The target is the single-stranded DNA-binding protein of Elizabethkingia, a member of a family that coats and protects exposed DNA during replication and repair.

Target sequence: MNSIVSITLSGNLTKDATFKAYEDKGVINFSFAVNEPGKRQDDGTYTQKTTYCNAALWISSNEGSPLLDSLKKGKSITIFTDRMPEIDVKVEGDKTFVNRNYTVKDIAL

The starting design is a minibinder of 83 residues: GSEEIKRKIEEAKREKNLSRLEKIELIDEIGKMYLELRGINAEESTLFAIQYDENEEDGFIVYLDGFAYTPQEFLDELEKELN

Predicted complex (target, then binder):
């Protein structure tokens, strides 16, 4: 029996999306910032927790997509996926880098 | 405060032979100093982040306040904010 994964995230693009063509298909790559309330402070306000996420939306055309005209820096976006993100961890020196890579099933603008 | 960050930015712009790790360390220091100048605890905040990115010329991307910057764009933005 397979588990169910249903992930919905919304946020804002950190920069314009890009497109990469392959022989029979293409991918729209973008990153988006997810903002959540963080730690509650003594004055009743909240800090802000920002998580930066990478997304890949595969399409069946290698010639581009009209979505690229909409997927601009700052644009509000919702992504939907039925699989867990790939978490890519790299250690360099005393620094640890964490990328959260989603293969997206669908988007809403 | 801001004069020390400005000197670090100038140093980062002037150094032409820094390794990727050296660039990351300098950018990370500058970003954290900038958050502290804004009254934001750099150890607890996620507004500033660096991510490895093999598709970037420098090998990493810098995030601040929800937006992505190359290392050069980041330094230019902070220099503008501090002047």
């Amino acid at each position: 029996m397979n588990s169910i994964v249903s992930i919905t995230l919304s946020g804002n693009l950190t920069k314009d999306a890009t497109f990469k063509a392959y022989e029979d298909k293409g991918v729209i790559n973008f990153s988006f910032a997810v903002n959540e309330p963080g730690k509650r402070q003594d004055d009743g306000t909240y800090t802000q927790k920002t998580t930066y996420c990478n997304a890949a939306l595969w399409i069946s055309s290698n010639e581009g997509s009209p979505l690229l005209d909409s997927l601009k820096k700052g644009k509000s976006i919702t992504i939907f996926t039925d699989r867990m993100p790939e978490i890519d961890v790299k250690v360099e020196g005393d620094k640890t880098f964490v990328n959260r890579n989603y293969t997206v099933k669908d988007i809403a603008l | 405060g801001s004069e020390e960050i400005k000197r670090k930015i100038e140093e980062a712009k002037r150094e032409k032979n820094l390794s990727r790790l050296e660039k990351i360390e300098l950018i990370d220091e500058i970003g954290k100093m900038y958050l502290e100048l804004r009254g934001i605890n750099a150890e607890e905040s996620t507004l500033f982040a660096i991510q490895y990115d093999e598709n970037e010329e420098d090998g990493f991307i810098v995030y601040l306040d929800g937006f992505a910057y190359t290392p050069q764009e980041f330094l230019d933005e902070l220099e503008k904010e501090l002047n």

The site spreads across several target strands and their adjoining loops. It includes the aromatic residues Y52 and F97, a polar patch around T14 and K15, exposed backbone near T50, and the charged side chains of E92 and K95. All structures and binding effects described here are model predictions, and experiments might show something different. Each mutant carries one edit to the parent sequence, the best design at that point, and replaces it only if predicted to be better.

## F to Y at position 67

Binder F67, in the third strand, rests against target T14 and K73. The predicted effect of changing it to Y is neutral for binding, and the parent sequence stays. Tyrosine keeps both contacts, which suggests that its hydroxyl is tolerated but adds little.

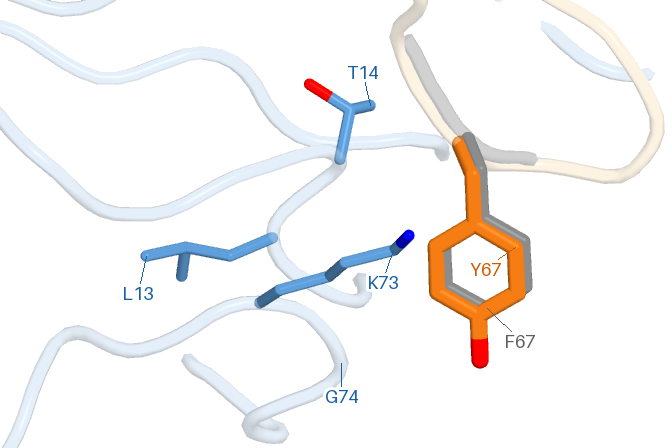
F to Y at position 67, with the old side chain in gray, the new one in orange, and target L13, T14, K73 and G74 in blue. Here and below, any dashes link polar atoms that lie close in one sampled model; the description keeps to bonds found in a majority of the models.

## T to E at position 46

The binder loop residue T46 hydrogen bonds to the backbone of target T50. With E in its place, the mutant is a predicted regression from the parent sequence. Glutamate touches T50 without making that bond. Elsewhere, binder Y52 gains contact with target N99, while binder Y63 loses its hydrogen bond to target S31. A carboxylate cannot donate a hydrogen bond as a hydroxyl can, which may explain the cost.

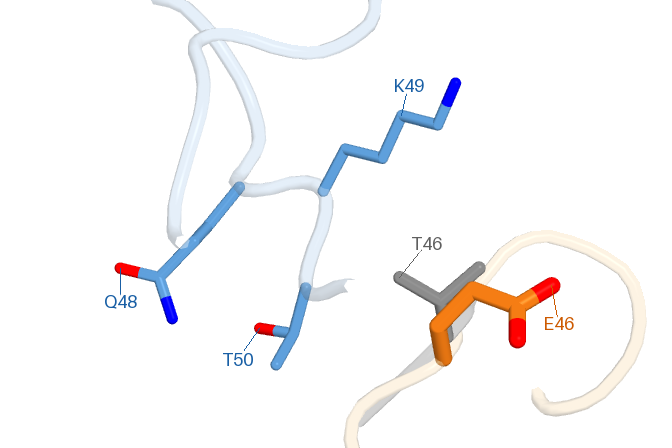
T to E at position 46, beside target Q48, K49 and T50.

## I to F at position 61

Binder I61, in the second strand, only grazes target K15. The F form is predicted to perform far worse than the parent sequence and cannot be placed reliably on the target. So slight a contact hardly explains this, although the larger ring may disturb the binder's own packing.

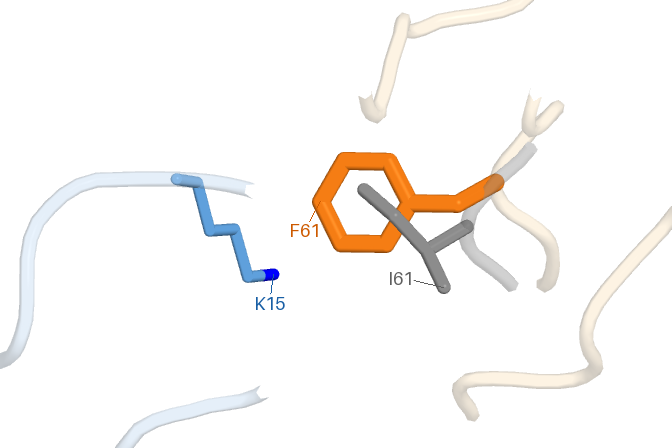
I to F at position 61, with target K15.

## E to R at position 44

Binder E44 lies in a loop and makes only marginal contact with target K39. The edit to R is computed to be favorable for binding, and this mutant becomes the parent sequence. Arginine lies against target T47, and the surrounding loop engages as well. Binder G39 and N41 form backbone-to-backbone hydrogen bonds with target Y46, and binder S45 bonds to the backbone of target Q48. The long side chain probably helps seat the loop where the two backbones can pair, so that one edit recruits several neighbors.

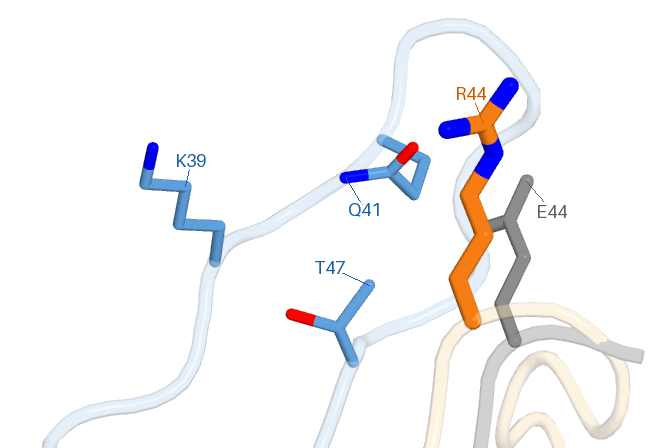
E to R at position 44, among target K39, Q41 and T47.

## A to N at position 68

Binder A68, in the third strand, shares a backbone hydrogen bond with target T14 and fits against T14 and K15. Changing it to N gives a large predicted regression from the parent sequence. No dependable binding arrangement emerges. Backbone pairing holds the chains close here, and there may be too little room for an amide side chain.

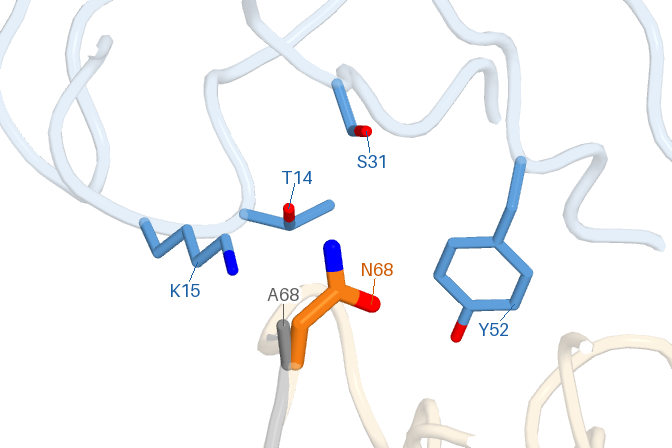
A to N at position 68, laid onto the parent's pose, with target T14, K15, S31 and Y52.

## A to F at position 68

This mutant places an aromatic ring where binder A68 meets target T14 and K15. It is expected to bind far less well than the parent sequence, and its position on the target is uncertain. Since a nonpolar replacement fares as badly as a polar one, size is the likelier cause.

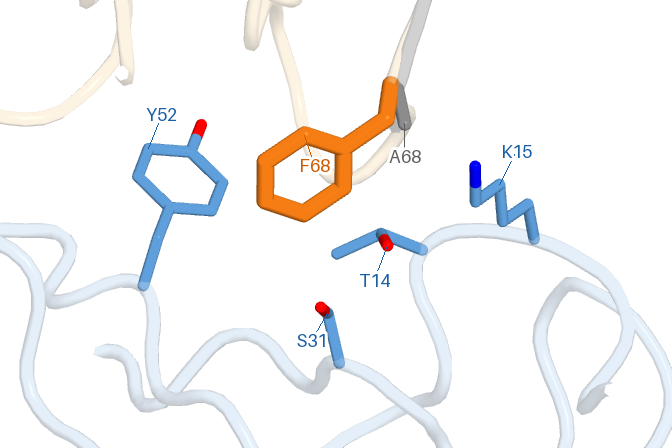
A to F at position 68, superimposed on the parent's pose, with target T14, K15, S31 and Y52.

## D to N at position 65

Binder D65, in a loop, brushes target Y52. Changing it to N removes the charge while preserving the shape, and the modelled effect is strongly unfavorable for binding. The local contact remains faint, but binder G39 and N41 lose their bonds to target Y46, and binder S45 no longer lies against target Q48. The contacts at position 65 do not explain these losses elsewhere.

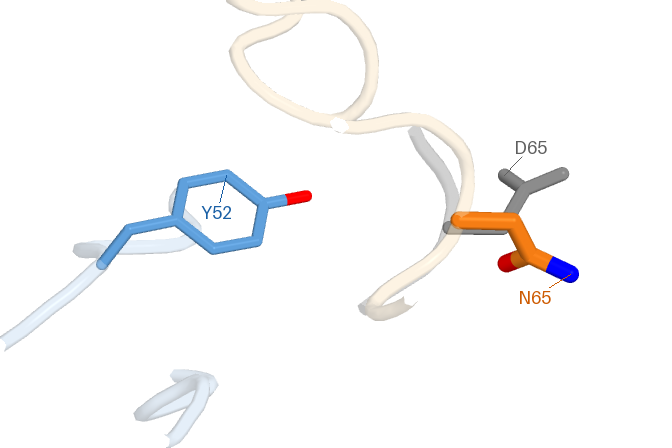
D to N at position 65, near target Y52.

## A to I at position 68

Here a branched aliphatic side chain replaces the methyl group of binder A68, which touches target T14 and K15. The computed result is a severe regression from the parent sequence, again with no reliable placement. Amide, aromatic and aliphatic replacements all fare poorly, strengthening the inference that this position has room only for a small residue.

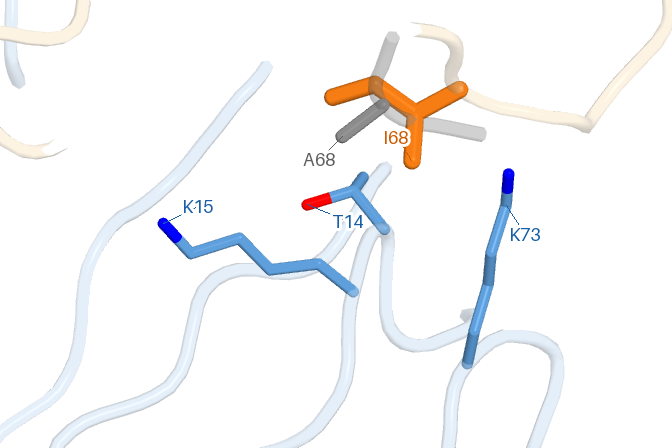
A to I at position 68, with target T14, K15 and K73.

## T to D at position 46

In the current parent sequence, binder T46 pairs its backbone with that of target Q48 and also hydrogen bonds to the backbone of target T50. The D form is predicted to perform worse. Aspartate touches T50 but makes neither bond. Shortening the acid relative to glutamate thus does not restore the interaction, which points to a role for threonine's hydroxyl.

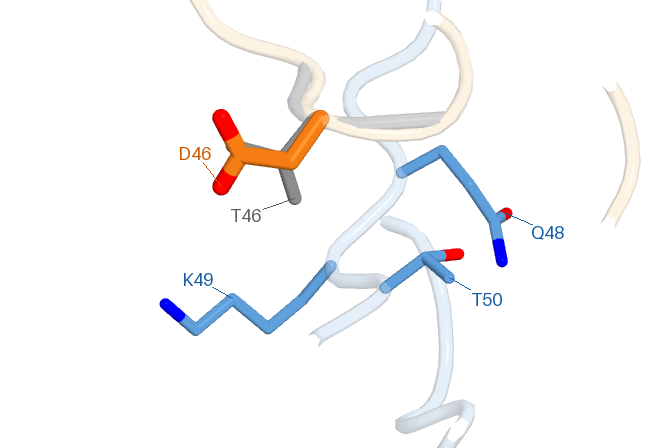
T to D at position 46, beside target Q48, K49 and T50.

## L to N at position 47

The binder loop residue L47 leans on target Q48, and its backbone hydrogen bonds to target Y52. The edit to N is predicted to be unfavorable for binding. The backbone bond survives, but the Q48 contact disappears, along with the bonds from binder G39 and N41 to target Y46 and the contact of binder R44 with target T47. Leucine's nonpolar bulk appears to brace the whole loop against the target.

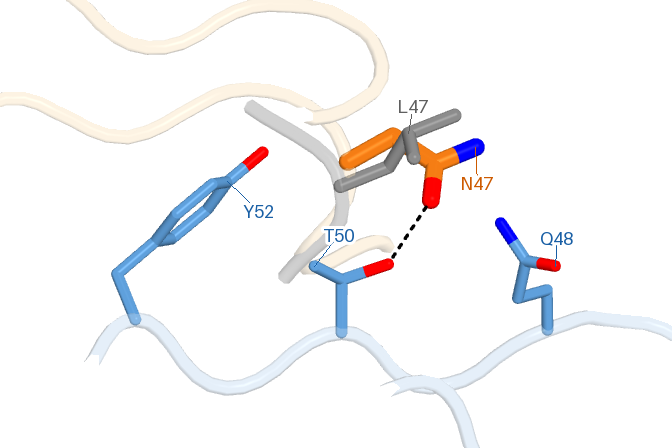
L to N at position 47, with target Q48, T50 and Y52.

## S to R at position 45

Binder S45, in the same loop, sits against target Q48 and hydrogen bonds to its backbone. With R here, the mutant is modelled as a large regression from the parent sequence. Arginine finds no lasting partner, and backbone pairing is lost both between binder G39 and N41 and target Y46 and between binder T46 and target Q48. A small hydroxyl side chain probably permits a close approach that arginine prevents.

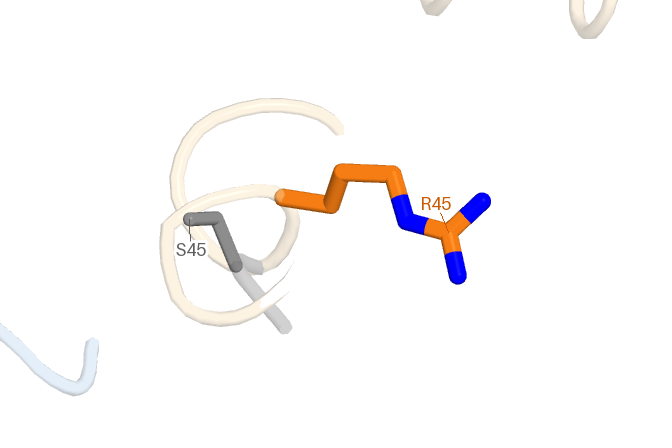
S to R at position 45, with the parent binder laid onto the new pose and no target residue near enough to be drawn.

## R to Y at position 44

Binder R44 lies against target T47. The Y form is computed to perform far worse than the parent sequence. Tyrosine contacts target K39 instead, and although binder T46 gains packing against target T50, the hydrogen bonds from binder G39, N41 and S45 are lost. These are the bonds that arrived with arginine, so its flexible reach or positive charge, rather than bulk alone, seems to position the loop.

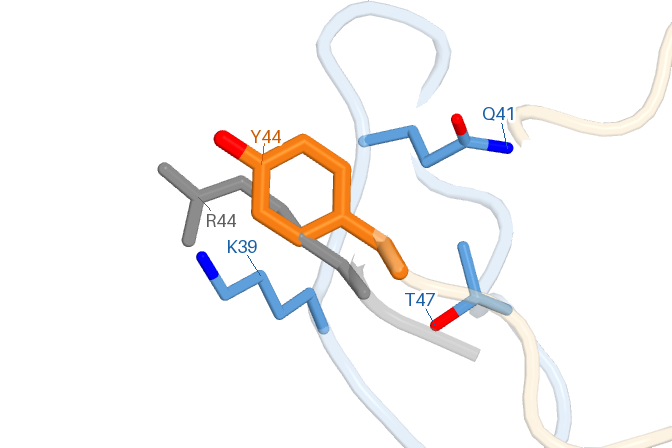
R to Y at position 44, among target K39, Q41 and T47.

## F to V at position 67

The ring of binder F67 spans target T14 and K73. The expected effect of changing it to V is unfavorable for binding. Valine retains the K73 contact but loses T14, presumably because it is too short to cover both.

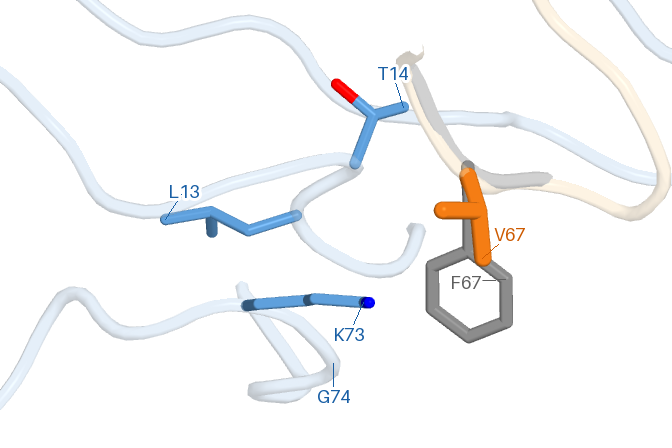
F to V at position 67, with target L13, T14, K73 and G74.

## L to S at position 64

Binder L64, in the second strand, has only glancing contact with target Y52. The S mutant is a predicted improvement on the parent sequence and is carried forward. Serine is just as peripheral, but the neighboring binder Y63 now packs against target S31. A smaller, polar residue may let the strand settle more closely, though the contacts offer only this indirect explanation.

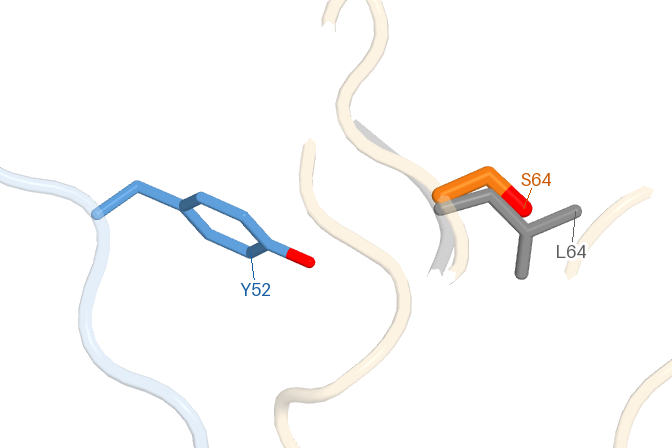
L to S at position 64, near target Y52.

## F to Y at position 67, revisited

With R44 and S64 in the binder, F67 still touches target T14 and K73, and it is again changed to Y. This form is predicted to perform on a par with the parent sequence and is not retained. Both contacts persist. Taken with the valine result, this suggests that the ring's reach matters and the hydroxyl does not.

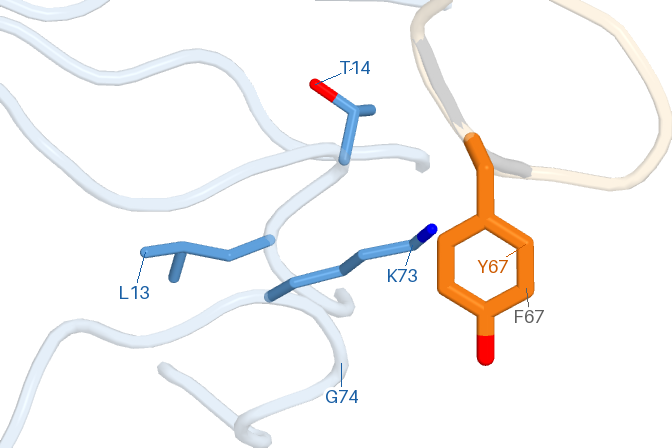
F to Y at position 67, alongside target L13, T14, K73 and G74.

## T to Y at position 46

Binder T46 hydrogen bonds to the target backbone at Q48 and T50. The edit to Y is computed to be strongly unfavorable for binding. The ring lies on target K49 and both bonds vanish, as do those from binder G39 and N41 to target Y46 and from binder S45 to target Q48. A hydroxyl alone appears insufficient, and it probably must sit on a short side chain.

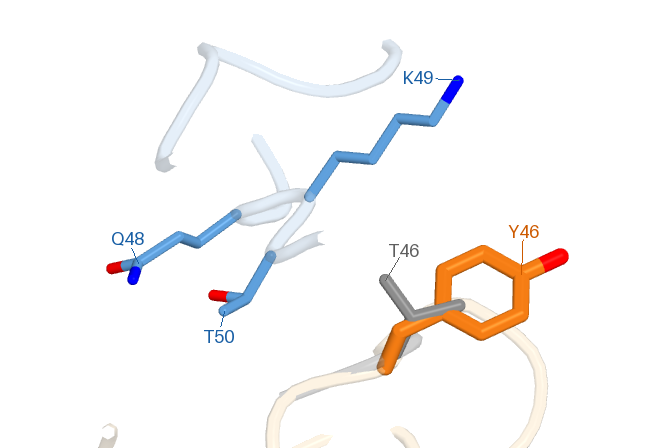
T to Y at position 46, beside target Q48, K49 and T50.

## I to R at position 50

Binder I50, in the first strand, makes a hydrophobic contact with target F97. Changing it to R produces a large predicted regression from the parent sequence, and no trustworthy complex is obtained. A long, charged side chain is probably costly to bury where isoleucine offers a compact nonpolar surface.

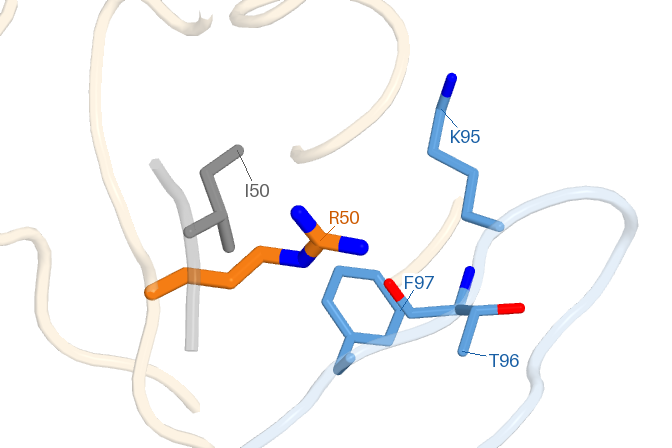
I to R at position 50, laid onto the parent's pose, with target K95, T96 and F97.

## The resulting design and the target's preferences

The best design combines E to R at position 44 with L to S at position 64. It is predicted to bind better than the starting design, and its interface is modelled with confidence.

Final sequence: GSEEIKRKIEEAKREKNLSRLEKIELIDEIGKMYLELRGINAERSTLFAIQYDENEEDGFIVYSDGFAYTPQEFLDELEKELN

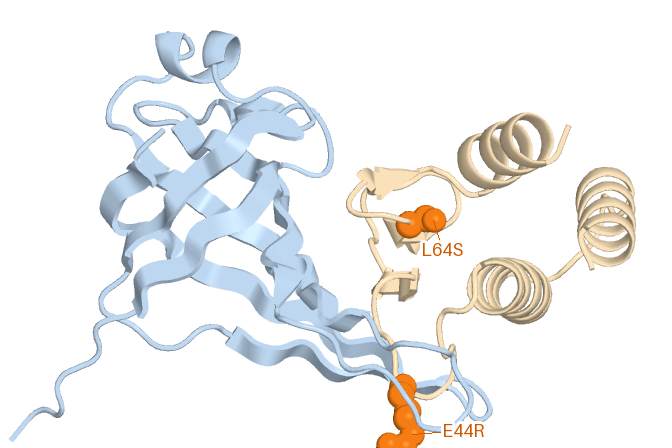
The final complex, with the target in pale blue, the binder in pale orange, and the side chains that differ from the start as orange spheres.

The predictions favor a binder whose loop, from position 39 to 47, lies closely along the target backbone from Y46 to T50. Among the residues tried, this works best with arginine at 44, short hydroxyl-bearing side chains at 45 and 46, and leucine at 47. In the binder's strands, the predictions favor a nonpolar residue at 50 against target F97, an aromatic ring at 67 across target T14 and K73, and alanine at 68, where the backbones pair. Isoleucine at 61, serine at 64 and aspartate at 65 are also preferred, despite scarcely reaching the target.

The modelled interface further includes the aromatic binder residues Y52 and Y63, and salt bridges from binder R20, D28 and E56 to target E92, K95 and K15, respectively, although no mutant tests these. The changes to avoid, according to the predictions, are added bulk at binder positions 45, 46, 61 and 68, an acid at 46, tyrosine at 44, asparagine at 47 or 65, arginine at 50, and a short aliphatic side chain at 67.